# Mutations in a minibinder designed against fibroblast growth factor

The target was fibroblast growth factor from Sarcopterygii: RAAGAPRIAAAGGAAAAASFPPGPFKDPKRLYCKNGGFFLRINPRRRRGRLKLLLQAEERGVVSIKGVCANRFLAMNEDGRLLALKYVTDECFFFERLESNNYNTYRSRKYRDWYIALKRTGQYKLGPKTGRGQKAILFLPMSAKS

The starting minibinder had 68 residues: MSEEEKEEFEIYSKIRAKELEELLEFIEKNNMMPIGAEVDEEKDTATVRYRDLETGKIYEKEVKLEEE

Predicted starting complex, target first:
């Protein structure tokens, strides 16, 4: 239970259709992609323990995703490319939805048809090639113990 | 810095969670569903709780995470 959570009573988010229970305000996780078995990474260099992400609620059902070691926010741009930005922008927000199989999807709030996705090779999929029903958009969130 | 931004996302990792992948495939093939998962960074393990969709019974299994 997130004590002292900001009031997420700002204008309702588009992701209200999914029943999204309140979660921790800042939530360190690894995200395991069902397609191919790779963890989502935000890191220009190989480093041990570079998999931890911080999911931070912006509002109900909307999160930003920051690589803990990289200290950069995952963004999707107008071409559907994934970038890691030093500062948060309106391209850094994703609807987090719990799917019926208990995996999560992360859909761009700005580019609403496109999802964060990994191919079976571990490379990311371009936004325009993503869509509902694909294994590539399914991530099992794994809580990181301290 | 456009070029730095392109380099910030590492798409491919040598970190393959083979035992975890095998467990999650087993869960899916046997009409079960994950209901929680945790990583222990110190032990380099993952623990998955899962539910049998026919019986409702809950199981838990810890697997090692593999790194290169």
């Amino acid at each position: 239970r997130a004590a002292g959570a900001p009031r997420i009573a700002a204008a309702g988010g588009a992701a209200a259709a999914a029943s999204f229970p309140p979660g921790p305000f800042k939530d360190p996780k690894r995200l395991y992609c069902k397609n191919g078995g790779f963890f989502l990474r935000i890191n220009p260099r190989r480093r041990r323990g570079r998999l931890k992400l911080l999911l931070q609620a912006e509002e109900r059902g909307v999160v930003s995703i920051k690589g803990v070691c990289a200290n950069r926010f995952l963004a999707m741009n107008e071409d559907g490319r994934l970038l890691a930005l030093k500062y948060v922008t309106d391209e850094c927000f994703f609807f987090e939805r719990l799917e019926s199989n208990n995996y999560n999807t992360y859909r761009s709030r700005k580019y609403r048809d496109w999802y964060i996705a990994l191919k079976r090779t571990g490379q990311y999929k371009l936004g325009p090639k993503t869509g509902r029903g694909q294994k590539a958009i399914l991530f099992l969130p794994m809580s990181a113990k301290s | 810095m456009s070029e730095e931004e392109k380099e910030e996302f590492e798409i491919y990792s040598k970190i393959r969670a083979k035992e975890l992948e095998e467990l999650l495939e087993f869960i899916e093939k046997n009409n079960m569903m994950p209901i929680g998962a945790e990583v222990d960074e110190e032990k380099d393990t993952a623990t998955v709780r899962y539910r049998d969709l026919e019986t409702g019974k809950i199981y838990e299994k810890e697997v090692k995470l593999e790194e290169e």

All structures and effects on binding were computed rather than measured, and are presumably reasonable guesses.

## Round 1: isoleucine 15 to serine

Relative to the starting design, isoleucine 15 to serine raised predicted affinity and was kept. The loop isoleucine had grazed target Phe38 and Leu51, and serine lay just as lightly against Gly37 and Phe38. These faint contacts did not explain the gain.

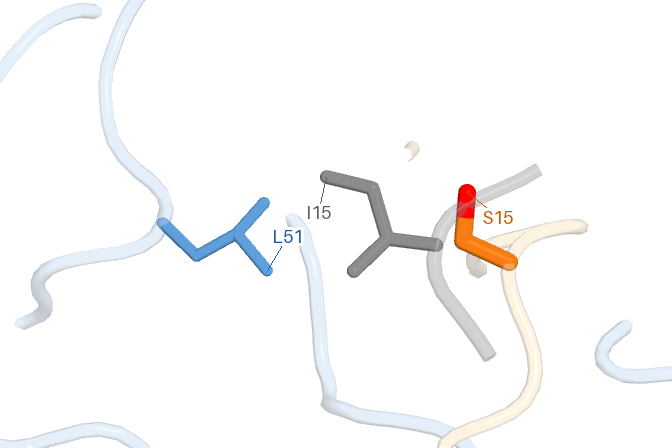
Isoleucine 15 to serine, with the old side chain in gray, the new in orange and target Leu51 in blue. These views use one predicted model apiece and draw its polar contacts as dashes; the text follows the consensus of the predictions, so the two can differ.

## Round 2: glutamate 10 to leucine, serine 15 to isoleucine, alanine 17 to glycine

According to the model, these mutations likely diminished binding, and they were discarded. Binder position 10 lost its backbone hydrogen bond with target Asn43, while Gly17 preserved the one with target Gly37. The restored Ile15 rested on target Leu51, but reversing the previous gain plausibly contributed to the decline.

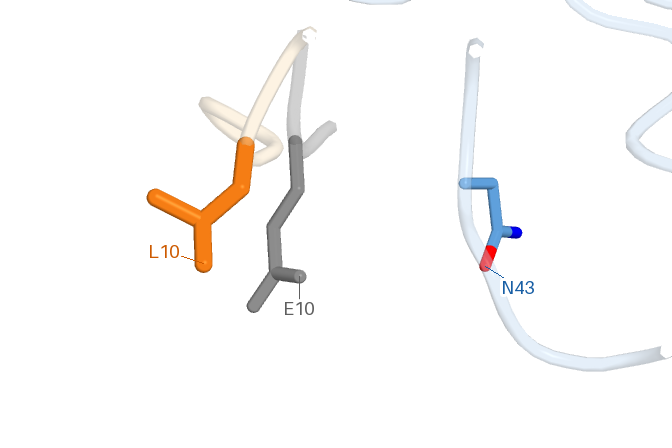
Glutamate 10 to leucine, beside target Asn43.

## Round 3: isoleucine 11 to asparagine, arginine 16 to proline, glutamate 66 to aspartate

The binder received these three mutations together. Predicted binding was enhanced, and all were carried forward. In the first strand, Ile11 had lain against target Leu74, Leu82 and Tyr124. In a shifted pose, Asn11 instead hydrogen-bonded to the backbone of target Arg41 and Gly122, as a hydrocarbon side chain cannot.

Binder Pro16 stayed on target Phe38, and position 66 still had no lasting contact. Binder Glu67 gained a salt bridge with target Arg30, while Glu10 lost its bond to target Asn43. Asparagine offered a plausible explanation, but was never tested alone.

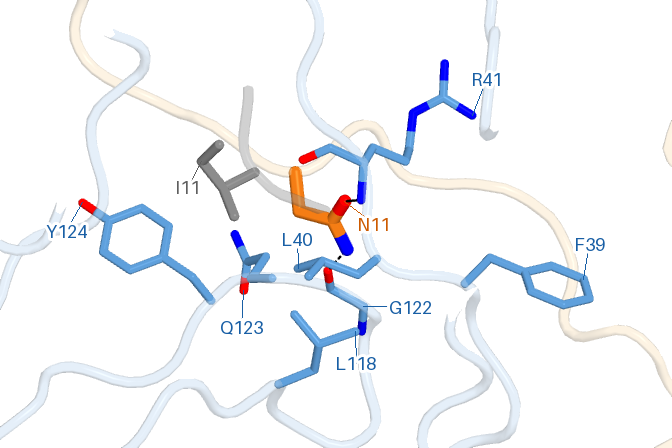
Isoleucine 11 to asparagine, among target Arg41, Leu118, Gly122, Gln123 and Tyr124.

## Round 4: methionine 33 to leucine, leucine 65 to serine, glutamate 67 to arginine

When these mutations entered the best design so far, predicted binding held steady, and they were not retained. Leu33 met target Asn101 and Asn102 as methionine had, but the binder's tail gave up its packing against target Phe39 and its salt bridge with Arg30. The pose moved, and a new bridge from binder Glu41 to target Lys52 may have compensated.

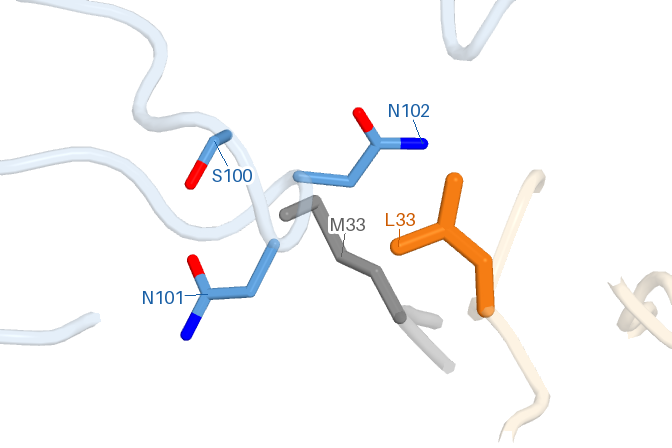
Methionine 33 to leucine near target Ser100, Asn101 and Asn102, with the old binder overlaid on the new pose.

## Round 5: phenylalanine 9 to valine, asparagine 11 to isoleucine, leucine 24 to valine, alanine 46 to methionine

Against the best design so far, this set sharply lowered predicted affinity and was rejected. The binder could not be placed reliably, leaving its new contacts unknown. Possible causes included removing the Asn11 amide and shrinking Phe9 and Leu24, which had covered target Ile42 and Leu82, and Tyr32 and Leu140, respectively.

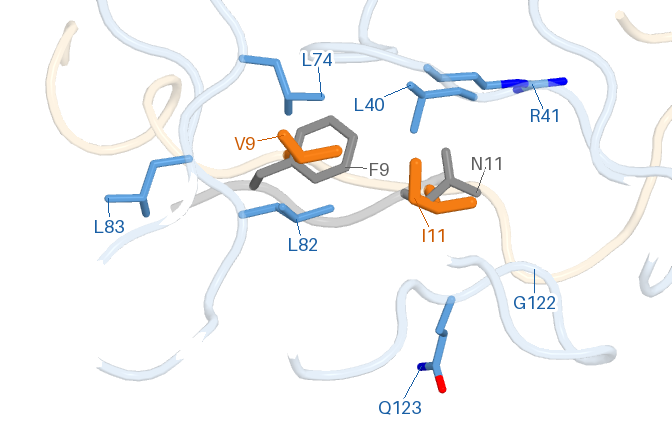
Asparagine 11 to isoleucine and phenylalanine 9 to valine, with target Arg41, Leu74, Leu82 and Gly122.

## Round 6: leucine 20 to valine, methionine 33 to leucine, proline 34 to glycine

The model indicated greatly diminished binding for these mutations, which were dropped. In the binder's helix, Leu20 had reached target Tyr32, Phe39 and Met142, whereas the shorter valine reached only Tyr32. Position 33 left target Asn101 and Asn102, and Gly34 kept the backbone bond to Asn102 but lost proline's contact with target Leu140. Reduced hydrophobic packing was the likely cost.

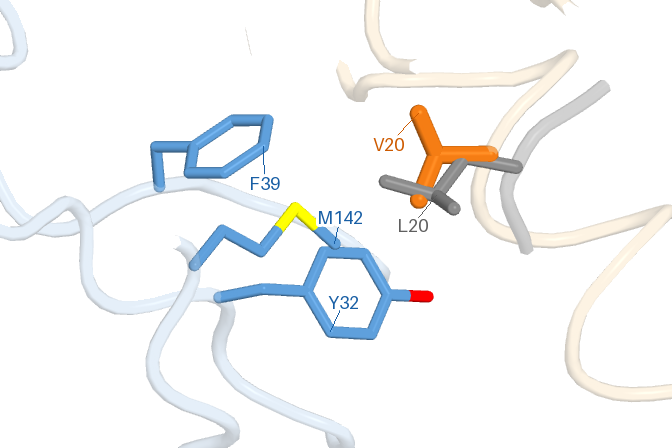
Leucine 20 to valine, with target Tyr32, Phe39 and Met142.

## Round 7: isoleucine 58 to valine

The binder was changed from isoleucine 58 to valine, with no net effect on predicted binding. Neither residue in this fourth-strand position engaged the target consistently, and isoleucine stayed.

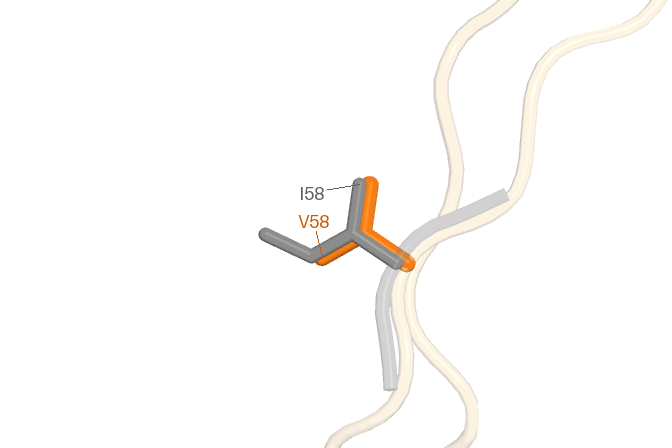
Isoleucine 58 to valine, with no target residue near enough to draw.

## Round 8: glutamate 8 to leucine, serine 15 to arginine, aspartate 44 to asparagine

With these mutations introduced, modelled binding remained level, and none was adopted. Glu8 had only brushed target Arg45, whereas Leu8 settled against Leu82, Leu83 and Ala84. Binder Arg15 and Asn44 made marginal contacts. Loss of the bridge from binder Glu67 to target Arg30 may have offset the added packing.

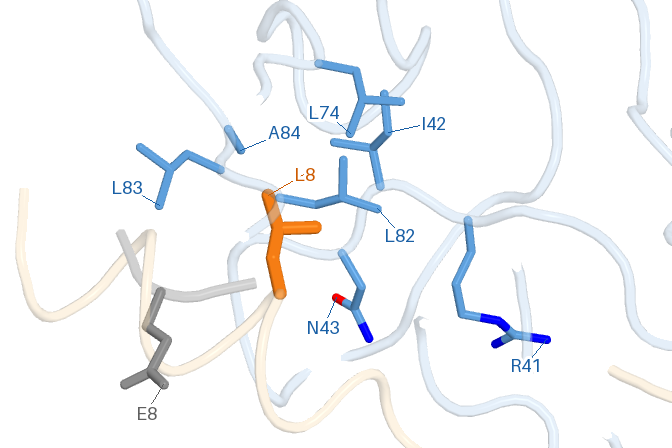
Glutamate 8 to leucine near target Leu82, Leu83 and Ala84, with the old binder overlaid on the new pose.

## Round 9: glutamate 8 to leucine, glutamate 41 to aspartate, leucine 65 to phenylalanine

Compared with the best design so far, these loop mutations lowered predicted affinity and were set aside. Leu8 now met target Tyr124, Asp41 formed salt bridges with target Arg30 and Lys52, and Phe65 covered Arg30 as well as Phe39. These seemingly favorable contacts did not account for the loss.

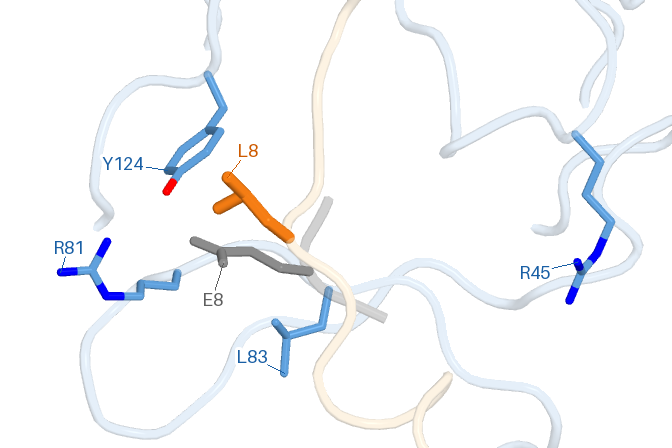
Glutamate 8 to leucine, with target Arg45, Arg81, Leu83 and Tyr124.

## Round 10: glutamate 5 to isoleucine, glutamate 10 to methionine, alanine 37 to phenylalanine, glutamate 41 to glutamine

By the model's account, this combination likely weakened binding severely, and it was discarded. Ile5 and Met10 made little contact. Neutral Gln41 lost the salt bridge with target Arg30, though it gained a hydrogen bond to Ser146. Phe37 reached target Leu140 while binder Pro34 lost it, suggesting displacement by the bulky ring. Either charge or crowding could have mattered.

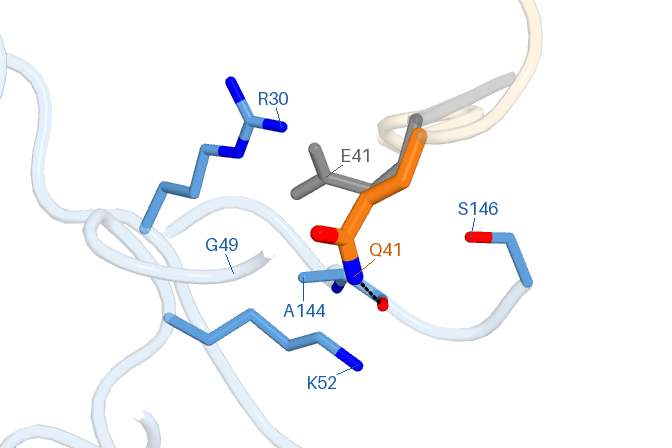
Glutamate 41 to glutamine, with target Arg30, Lys52 and Ser146.

## Round 11: glutamate 21 to threonine, leucine 24 to tyrosine, glutamate 38 to leucine, glutamate 67 to leucine

These four mutations were made together. A large predicted impairment followed, and none was kept. Thr21 traded packing against target Gly37 for a hydrogen bond to Tyr32, Tyr24 added target Met142, and Leu38 met target Phe20, Ser143 and Lys145. Leu67 could not bridge to target Arg30. The pose shifted, perhaps to accommodate tyrosine, but no single cause was isolated.

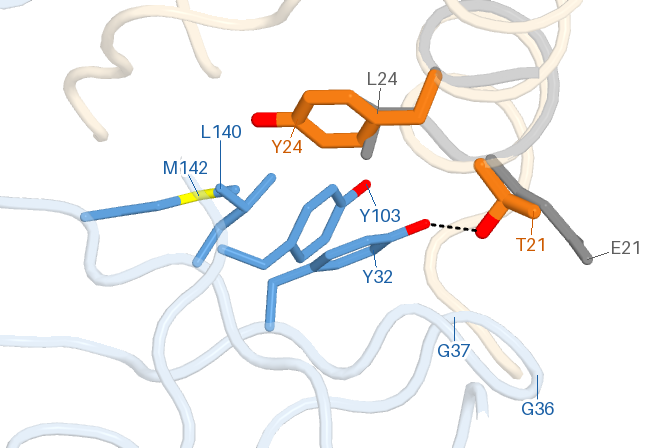
Leucine 24 to tyrosine and glutamate 21 to threonine near target Tyr32, Leu140 and Met142, with the old binder overlaid on the new pose.

## Round 12: tyrosine 12 to glycine

When tyrosine 12 to glycine was introduced, predicted binding held steady, so tyrosine remained. Its contacts with target Arg41, Asn43, Pro44 and Arg45 gave way to backbone hydrogen bonds with Arg41 and Gly122, and binder Ser13 paired with target Phe39. Backbone bonding apparently balanced the lost packing.

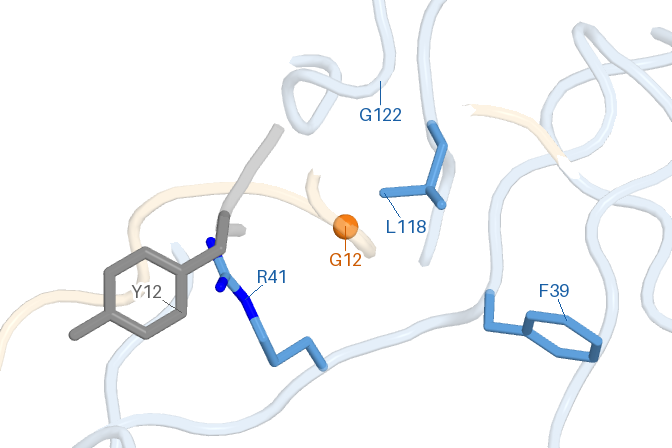
Tyrosine 12 to glycine near target Phe39, Arg41 and Gly122, with the old binder overlaid on the new pose.

## Round 13: glutamate 10 to isoleucine

Glutamate 10 to isoleucine kept predicted affinity at baseline and was not adopted. Glutamate had skimmed target Tyr124, and isoleucine only skimmed Arg41 and Asn43, presumably burying little of its surface.

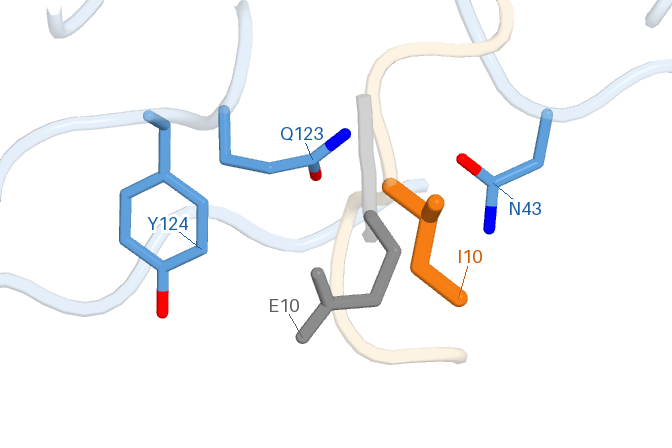
Glutamate 10 to isoleucine, with target Asn43, Gln123 and Tyr124.

## Round 14: glutamate 21 to methionine

According to the model, glutamate 21 to methionine likely had no effect on binding, and the best design so far stood. This helix position extended its contact from target Gly37 to include Gly36, apparently too small an addition to matter.

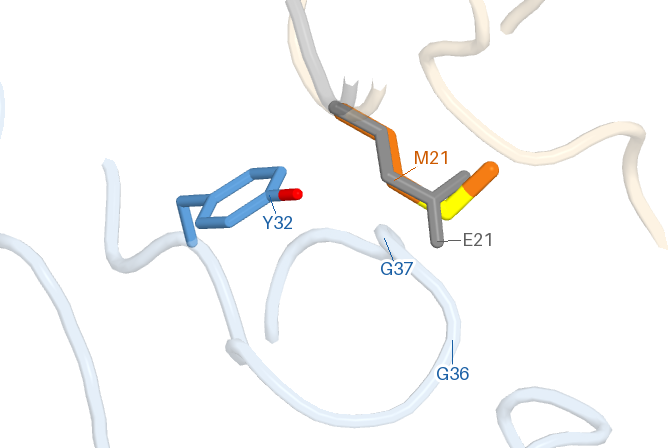
Glutamate 21 to methionine, with target Tyr32, Gly36 and Gly37.

## Round 15: phenylalanine 9 to proline, glutamate 10 to isoleucine, tyrosine 12 to glycine, glutamate 21 to methionine

The binder took all four mutations at once. Predicted binding was enhanced, and they were kept. Phe9 had covered target Arg41, Ile42 and Leu82, but Pro9 merely grazed Asn43. Ile10 now occupied the target's hydrophobic patch of Ile42, Leu74, Leu82, Leu83 and Ala84. Binder Asn11, Gly12 and Ser13 paired backbone to backbone with target Arg41, Gly122 and Phe39, respectively, and Met21 again met target Gly36 and Gly37.

Three of these mutations had been neutral alone. Proline may have vacated the patch for isoleucine while glycine let the strand approach, although proline was never tested separately.

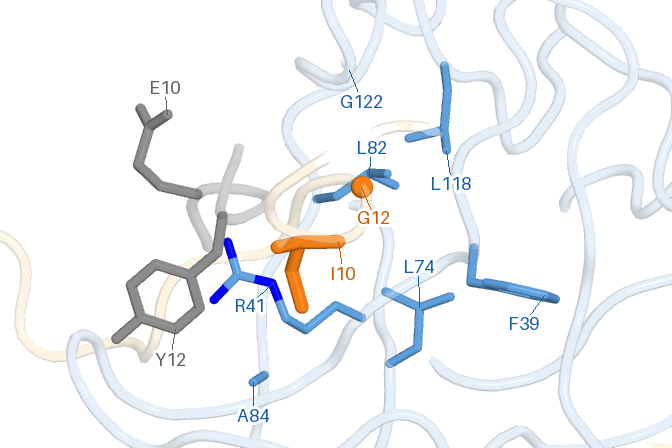
Tyrosine 12 to glycine and glutamate 10 to isoleucine near target Arg41, Leu74, Leu82 and Gly122, with the old binder overlaid on the new pose.

## Round 16: glycine 12 to aspartate, glutamate 28 to aspartate, glycine 36 to threonine

When these mutations entered the best design so far, predicted binding declined, and they were rejected. Asp28 retained the salt bridge with target Lys34, and binder position 36 still lacked a stable contact. Asp12 replaced glycine's backbone bonds with a salt bridge to target Arg41, while Ile10 lost target Ile42 and Leu74. The charge pair seemed a poor exchange for a closely seated strand.

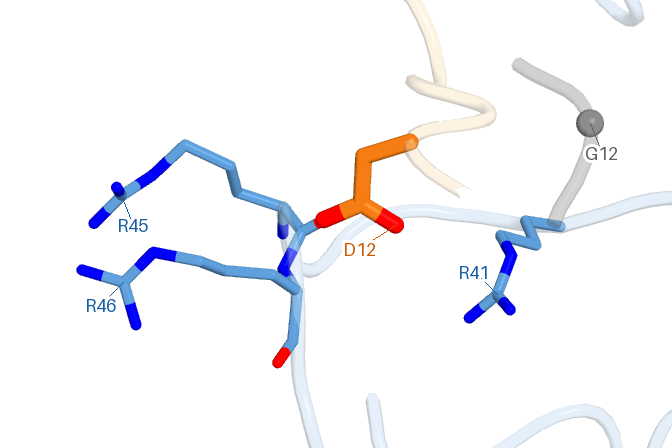
Glycine 12 to aspartate near target Arg41, Arg45 and Arg46, with the old binder overlaid on the new pose.

## The final design and what the predictions favored

The best design overall combined rounds 1, 3 and 15 and was predicted to bind far better than the start: MSEEEKEEPINGSKSPAKELMELLEFIEKNNMMPIGAEVDEEKDTATVRYRDLETGKIYEKEVKLDEE

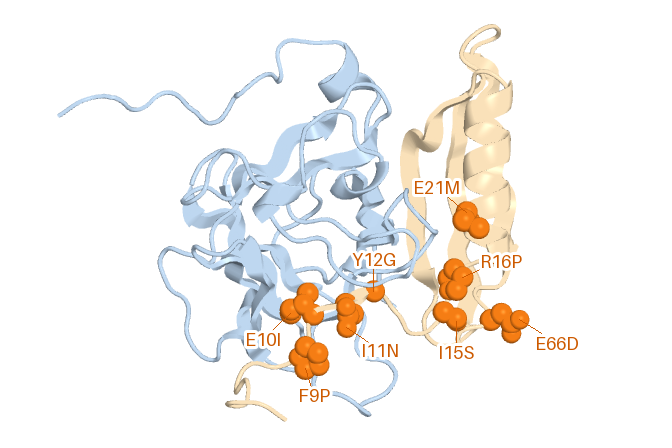
The final complex, with the target pale blue, the binder pale orange and side chains that differ from the start as orange spheres.

The predictions favored hydrophobic cover on two target surfaces. Binder Ile10, alongside Pro9, filled the patch around target Leu74 and Leu82. Binder Leu20, Leu24, Pro34, Ala37 and Val39 supplied small to medium nonpolar side chains across target Tyr32, Phe39, Leu140 and Met142. The target's available backbone suited asparagine at binder position 11, glycine at 12 and serine at 13, while glutamates at 28, 41 and 67 matched target Lys34 and Arg30.

The predictions disfavored combinations that shrank binder positions 20, 24 or 34, placed aromatic rings at 24 or 37, neutralized 41 or put aspartate at 12, although none of these changes was isolated. They favored pairing nonpolar side chains that fit with backbone hydrogen bonds, rather than simply adding contacts.